# Shaping a minibinder against FliT

The starting design is a 65-residue minibinder with two helices joined by a loop. It has no reliably modelled position on its target, the bacterial flagellar protein FliT.

Target sequence: MGLSSAQVLVESLEKKSRILDEIIKENEAQETLLRQDELDLEALDVSADRMGELAEKLELLDEGFEAVYDRIREELIKNKSVYRGEIRRMQELIAEITEKVVGINAARMRNKLQAEKQFKKSRQRIGKATSKMKASQNYYNNMNRLNFVDPQFYDNKK

Starting sequence: MDELFEKFEENWIRFSKSLTSPFPRILELYDFFSDPDPEKIRRILRNFRPIQRFLSRIKRRFKKR

The two are predicted to dock like this:
């Protein structure tokens, strides 16, 4: 009974570490996308959705870990010798996970700042293009294509 | 673009909660079993300060005890 539950805790932490690896890879992909001169907004959107899916997996995993831990906590305390292998493995995994979390936080912060910078530049560039398009549109007022190319893609509403 | 930025903020909030939610339990495992490897403790403490600053920024109640 206790051995099965203690191994469930170990496997839960191993799975968490693997999910953190997926998050690390996704942060690297986002960093690459955000460094491009022209933002691939569709790729960034896909990446954001995948990060949301990974976050949901972690939330469920953490809930399950805490439920099992709460149930066997006293058994682990009373019988440390029986569970020494699992306890040592969990301590190793905690150190590993902590290190990965630190790296993920740093990468996420960098990506957030770069995204803000790129979005700000894109808004300024769009504003410039809109001014030139308005001048051209005044000259070619009768072109249906220009009249129906709506500024709804603008961030700032005129 | 504003919608994409909102997704980034939502993911950030969700990750912050998920990354911080189990840390009291993780740290308790080290305190609770009272059999720490000094090198592992040193490694965790070295990495813990950035996480603790992060937790303080997101969940100040965790540090208010």
């Amino acid at each position: 009974m206790g051995l099965s539950s203690a191994q469930v805790l170990v496997e839960s932490l191993e799975k968490k570490s693997r999910i953190l690896d997926e998050i690390i890879k996704e942060n690297e992909a986002q960093e690459t996308l955000l460094r491009q001169d022209e933002l691939d907004l569709e790729a960034l959107d896909v990446s954001a959705d995948r990060m949301g899916e990974l976050a949901e997996k972690l939330e469920l995993l953490d809930e399950g870990f805490e439920a099992v831990y709460d149930r066997i906590r006293e058994e682990l305390i009373k019988n440390k010798s029986v569970y020494r292998g699992e306890i040592r493995r969990m301590q190793e995994l905690i150190a590993e996970i902590t290190e990965k979390v630190v790296g993920i936080n740093a990468a996420r912060m960098r990506n957030k700042l770069q995204a803000e910078k790129q979005f700000k530049k894109s808004r300024q560039r769009i504003g410039k293009a809109t001014s030139k398009m308005k001048a051209s549109q005044n000259y070619y007022n009768n072109m249906n294509r220009l009249n129906f190319v709506d500024p709804q893609f603008y961030d700032n509403k005129k | 673009m504003d919608e994409l930025f909102e997704k980034f903020e939502e993911n950030w909030i969700r990750f912050s909660k998920s990354l911080t939610s189990p840390f009291p339990r993780i740290l308790e495992l080290y305190d609770f079993f009272s059999d720490p490897d000094p090198e592992k403790i040193r490694r965790i403490l070295r990495n813990f300060r950035p996480i603790q600053r992060f937790l303080s920024r997101i969940k100040r109640r965790f540090k208010k005890r």

Nothing here is measured: all structures and binding effects are computational predictions. Each step mutates the current lead, the best binder so far. Residues belong to the binder unless marked as FliT's.

## The first helix and the connecting loop

Step 1. What does D35E, in the loop, do?

Result: Predicted binding is essentially unchanged, and the starting design stays the lead. The side chain lengthens but keeps its charge, and neither version settles on FliT.

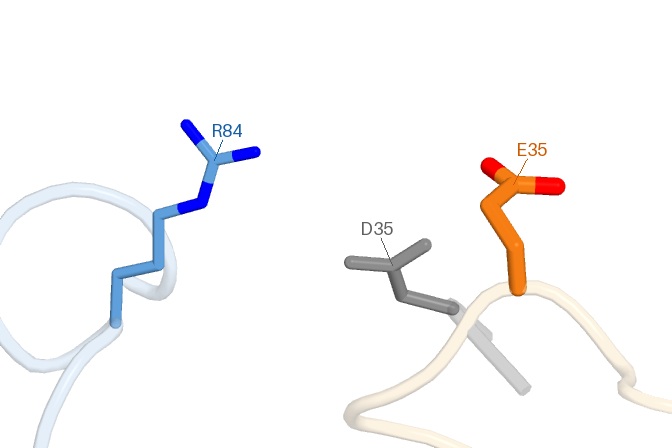
D35E near FliT's R84, with the old side chain gray, the new one orange and target residues blue. In every panel, a dashed line is a polar contact in that particular model; the description keeps to bonds found in a majority of the models.

Step 2. How does P22T, in the first helix, fare?

Result: It is predicted to bind more tightly and becomes the current lead. A defined pose appears, with T22 hydrogen-bonding to FliT's K16. Proline lacks the backbone NH that helices rely on, so removing it may also steady the helix.

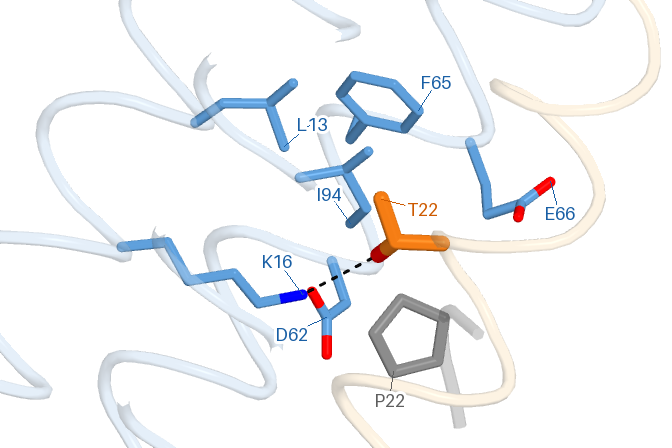
P22T with FliT's K16, D62, F65 and I94.

Step 3. What follows from F23Y/F33I/I51L?

Result: The variant underperforms in silico and has no dependable pose. In the lead, F33 rests against FliT's I87 and R88, I51 grazes its V101, and F23 has no consistent partner. No single mutation can be blamed.

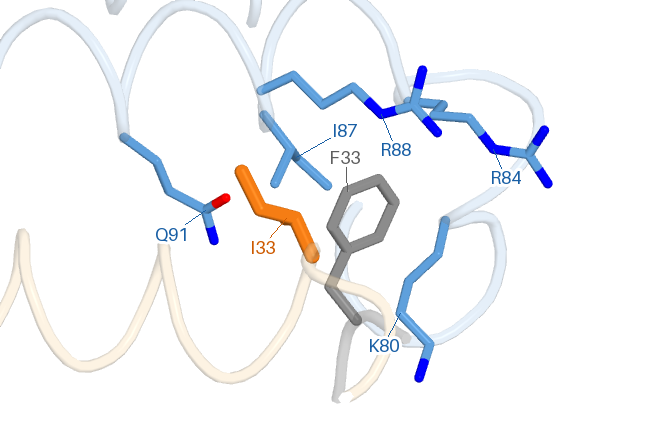
F33I near FliT's I87 and R88, with the variant overlaid on the earlier pose.

Step 4. What about R14E/L19M/F32L?

Result: Predicted binding weakens, and the pose becomes uncertain. R14 forms a salt bridge with FliT's E59, which a glutamate would probably repel. The other mutations alter L19, against FliT's V101, and shrink F32, against its I77 and K80.

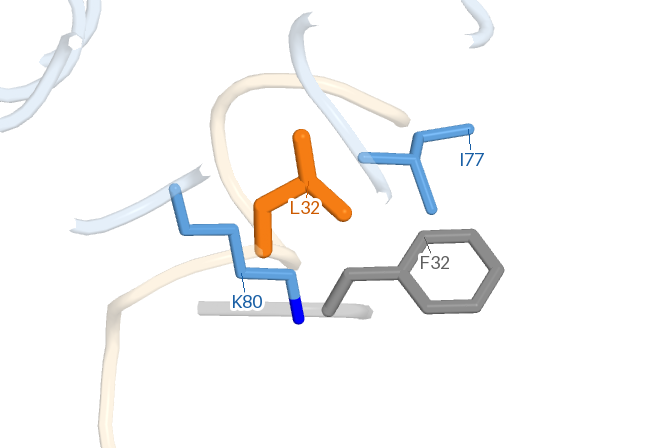
F32L with FliT's I77 and K80.

Step 5. How does N11D/F15K/E28Q compare?

Result: It underperforms badly in silico, with no reliable placement. F15 nestles among FliT's I23, M51, A55 and L58, a nonpolar patch where lysine's charge is likely costly. N11's hydrogen bond to FliT's A48 backbone and E28's salt bridge to its R73 are also at stake.

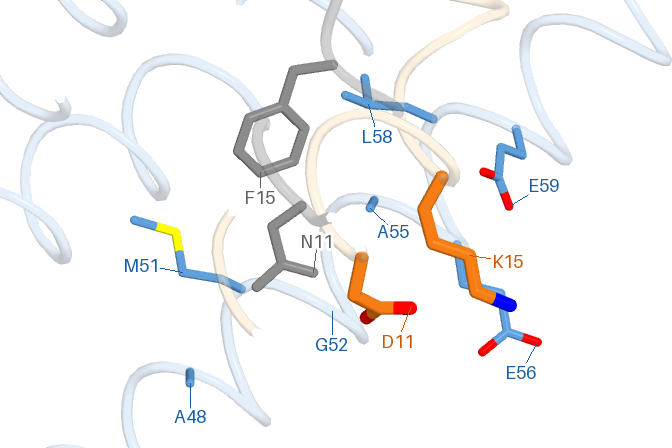
F15K and N11D near FliT's A48, M51, A55 and L58, with the variant overlaid on the earlier pose.

Step 6. What happens with F5Y/E9W/T22I?

Result: This design is predicted to bind more weakly. Y5 keeps FliT's F119 but leaves its A115 and E116, while W9 leans on its K112. I22 touches FliT's K16 without threonine's hydrogen bond, and S18 loses its bond to FliT's D62. New contacts elsewhere apparently fail to compensate.

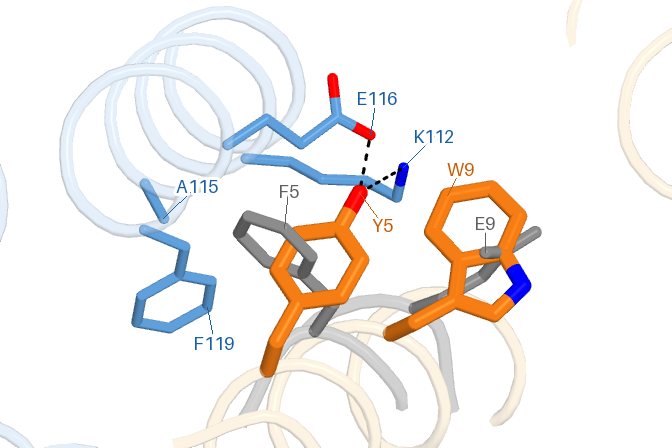
F5Y and E9W with FliT's K112, A115, E116 and F119.

Step 7. Where does F15Y/S18R/L19F land?

Result: It underperforms in silico and finds no settled pose. Little S18 fits against FliT's L58 and hydrogen-bonds to its K16 and D62. Arginine may crowd that spot, and Y15's hydroxyl may suit the nonpolar patch poorly.

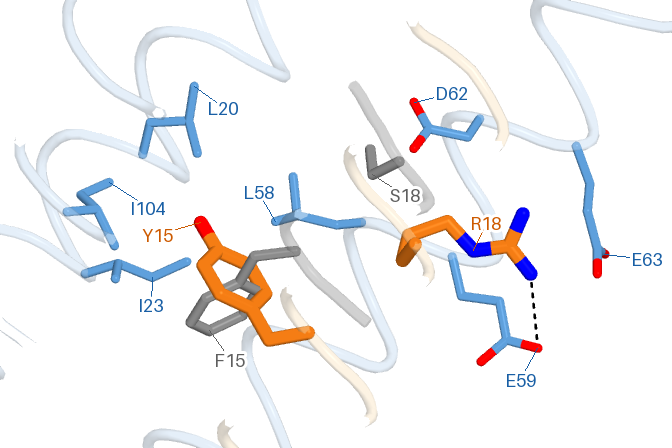
F15Y and S18R with FliT's I23, L58, E59 and D62.

Step 8. What does F33S do on its own?

Result: It outperforms the lead in silico and replaces it. Serine gives up the contacts with FliT's I87 and R88, while E9 gains a salt bridge to FliT's R108 and I26 reaches its L13. A small polar loop residue may let the helix seat differently; the local contacts do not explain the gain.

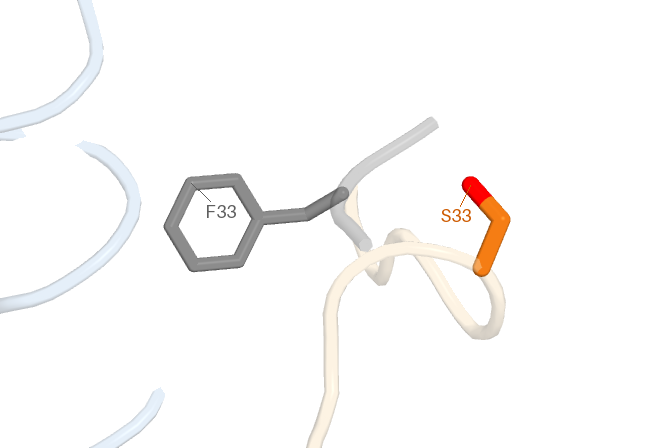
F33S, with the previous binder overlaid on the variant's pose and no target residue near enough to draw.

Step 9. What comes of L19P/F23D/E28D?

Result: The model predicts weaker binding, in a different pose. P19 leaves FliT's V101 and probably strains the helix. D23 loses the nonpolar contact with FliT's I94. D28, perhaps too short, keeps neither the hydrogen bond to FliT's Y69 nor the salt bridge to its R73.

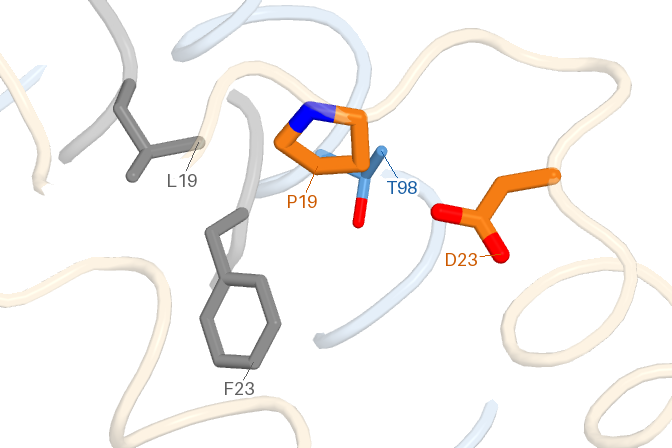
L19P and F23D near FliT's T98, with the previous binder overlaid on the variant's pose.

## The second helix and its surroundings

Step 10. How does P36V/R43Y/N47V perform?

Result: It is predicted to bind more tightly and takes the lead, in a shifted pose. Y43 trades arginine's salt bridge with FliT's E99 for a hydrogen bond, and lies against that residue and FliT's T98. V47 covers FliT's T98, V101 and V102, where asparagine met only V102. V36 just brushes FliT's Q91. Broader nonpolar coverage plausibly helps.

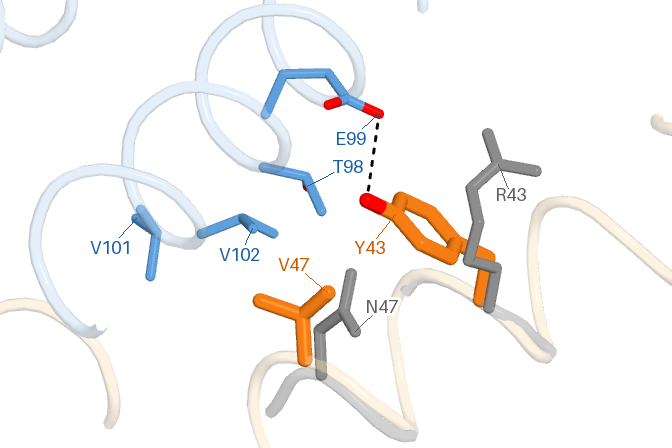
N47V and R43Y with FliT's T98, E99, V101 and V102, with the previous binder overlaid on the variant's pose.

Step 11. What is the effect of D2K/L19Y/L45E?

Result: The variant outperforms in silico, and all three mutations carry forward. Leucine at 19 met FliT's V101; tyrosine also reaches its I97 and T98 and hydrogen-bonds to T98. K2 and E45 have no lasting target contacts, making Y19 the likeliest contributor, though it is not tested alone.

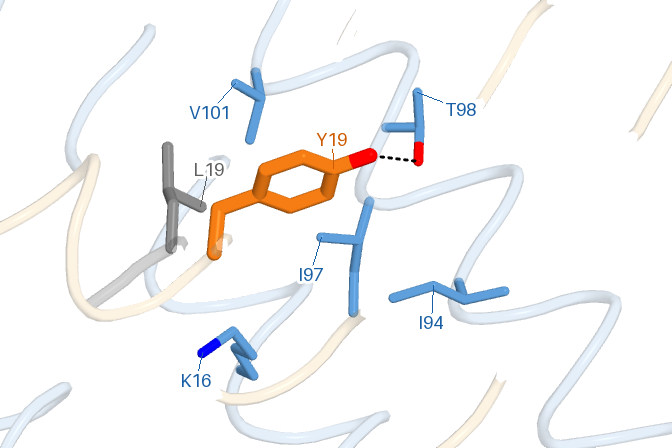
L19Y with FliT's I97, T98 and V101.

## Along the face of the first helix

Step 12. How does W12Q/R14L/R25N fare?

Result: Predicted binding is weaker, and the pose moves. Q12 keeps FliT's R108 but loses its I104 and N105. L14 cannot form the salt bridge to FliT's E59. N25 retains only FliT's Y69, giving up its F65 and salt bridges to its E66 and D70. Each smaller side chain holds less of the surface.

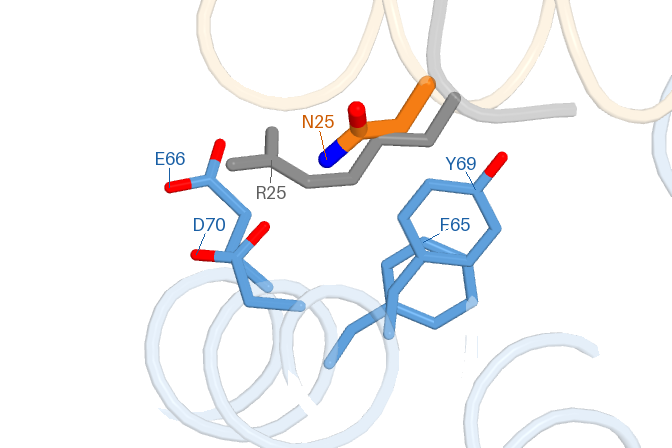
R25N with FliT's F65, E66, Y69 and D70.

Step 13. What follows from F5H/E28A/L29K?

Result: It underperforms by a wide margin in silico, without a trustworthy pose. K29 brings charge where leucine meets FliT's Y69, L76 and I87, and A28 cannot bond to FliT's Y69 or R73. Both are plausible causes, as is replacing F5 beside FliT's A115.

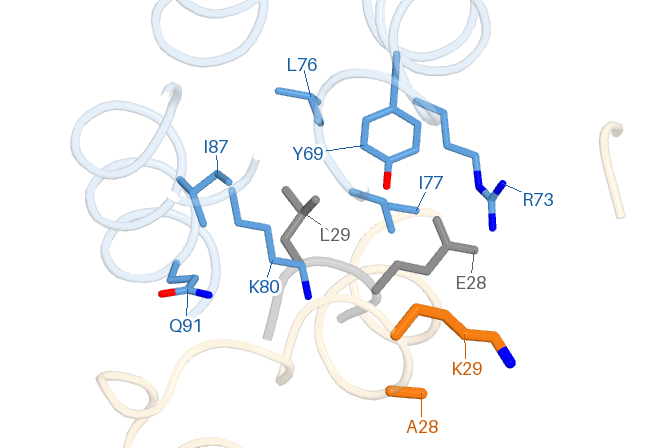
L29K and E28A near FliT's Y69, R73, L76 and I87, with the variant overlaid on the earlier pose.

Step 14. What happens with T22I/R25F/F54R?

Result: Tighter binding is predicted, and this becomes the current lead. As the pose shifts, F25 gives up arginine's salt bridges but spans FliT's L13, F65, Y69 and I94, a hydrophobic cluster that probably suits its ring. I22 makes only glancing contacts, losing the hydrogen bond to FliT's K16. R54 sits near FliT's R108, a like charge and an unlikely help. T22I also appears in step 6, so its company seems to matter.

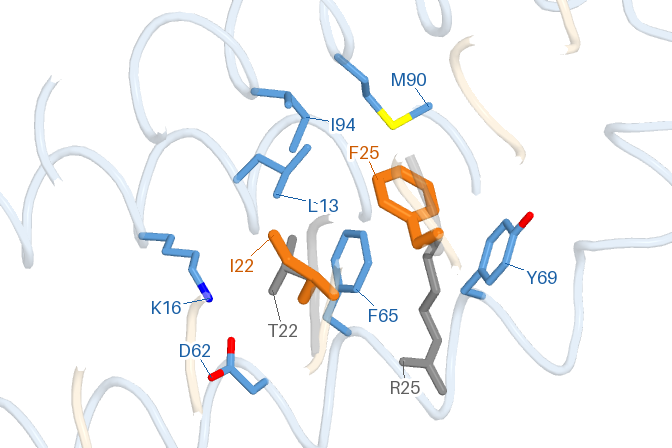
R25F and T22I with FliT's L13, K16, F65, Y69 and I94.

Step 15. What about M1H/S21F/I26F?

Result: It underperforms in silico. H1 adds FliT's F119 to the contact with its L41, F21 meets its D62 and E66, and F26 stays on its I94. However, F25 and Y30 lose that I94, perhaps displaced by the added bulk. Touching more residues locally need not improve the whole fit.

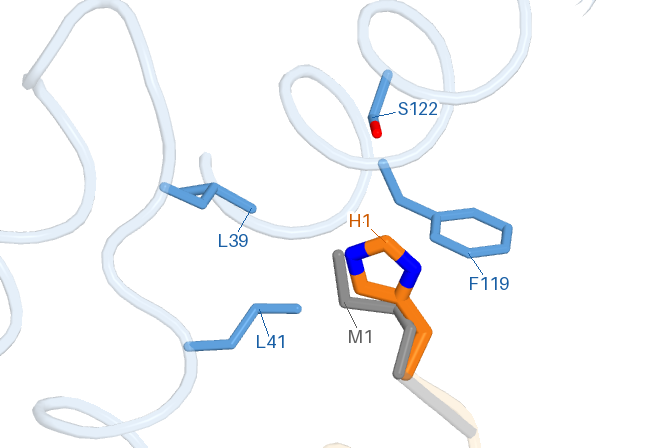
M1H with FliT's L39, L41 and F119.

Step 16. How does I22T/D35E/R61D compare?

Result: It is predicted to bind far more weakly. T22 skims FliT's K16 without regaining the hydrogen bond, E35 keeps the salt bridge to its R88, and position 61 stays clear of the target. Elsewhere, hydrogen bonds from W12 to FliT's N105 and from S33 to its Q91 vanish. These modest changes do not readily explain so large a drop.

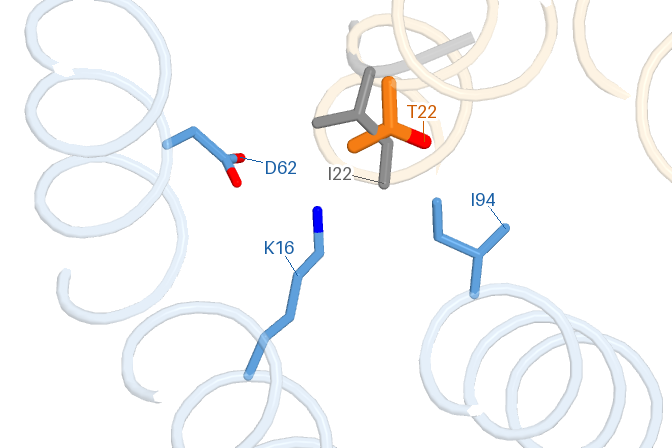
I22T with FliT's K16, D62 and I94.

Step 17. What does F25W/I26Q/Y43K do?

Result: It underperforms sharply in silico. W25 keeps phenylalanine's partners and Q26 still meets FliT's I94, but K43 loses tyrosine's hold on FliT's T98 and E99. L29 and Y30 also lose contacts with FliT's Q91. Losing Y43 and placing a polar group against FliT's I94 may both contribute.

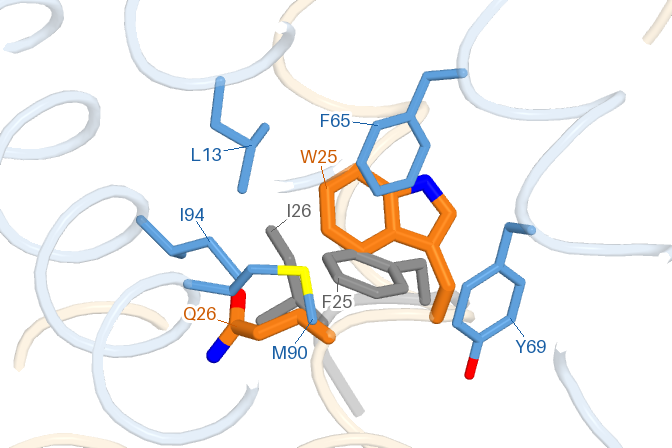
F25W and I26Q with FliT's L13, F65, Y69 and I94.

## The whole interface

The best design comes from step 14 and carries D2K/L19Y/P22I/R25F/F33S/P36V/R43Y/L45E/N47V/F54R. It far outperforms the start in silico, with a confidently modelled interface.

Final sequence: MKELFEKFEENWIRFSKSYTSIFPFILELYDFSSDVDPEKIRYIERVFRPIQRRLSRIKRRFKKR

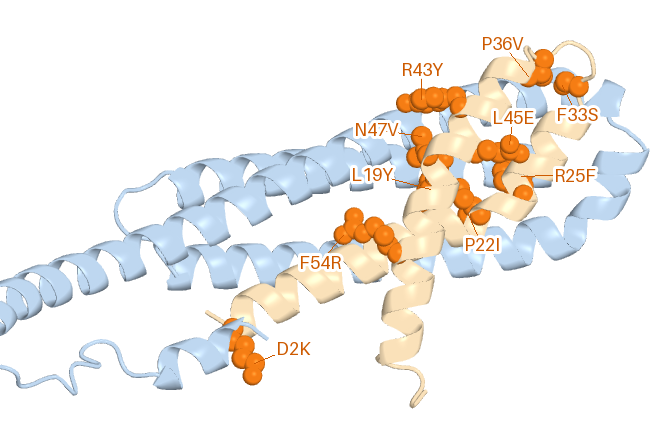
The final complex, with FliT pale blue, the binder pale orange and side chains that differ from the start as orange spheres.

The predictions favor a long first helix with hydrophobic anchors: F15 on FliT's I23, M51, A55 and L58; F25 on its L13, F65, Y69 and I94; and L29 and F32 around its I87. Tyrosines at 19 and 43 combine packing with hydrogen bonds at FliT's T98 and E99, supported by nonpolar V47.

The favored polar contacts pair R14 with FliT's E59, E28 with its Y69 and R73, and small S18 with its K16 and D62. Position 33 does better with serine than phenylalanine.

The predictions disfavor proline within the first helix, charge at the hydrophobic anchors, shortened salt-bridge partners and extra bulk at 18, 21 or 26. Only P22T and F33S improve the lead as single mutations, so most of these preferences are inferred from combined changes.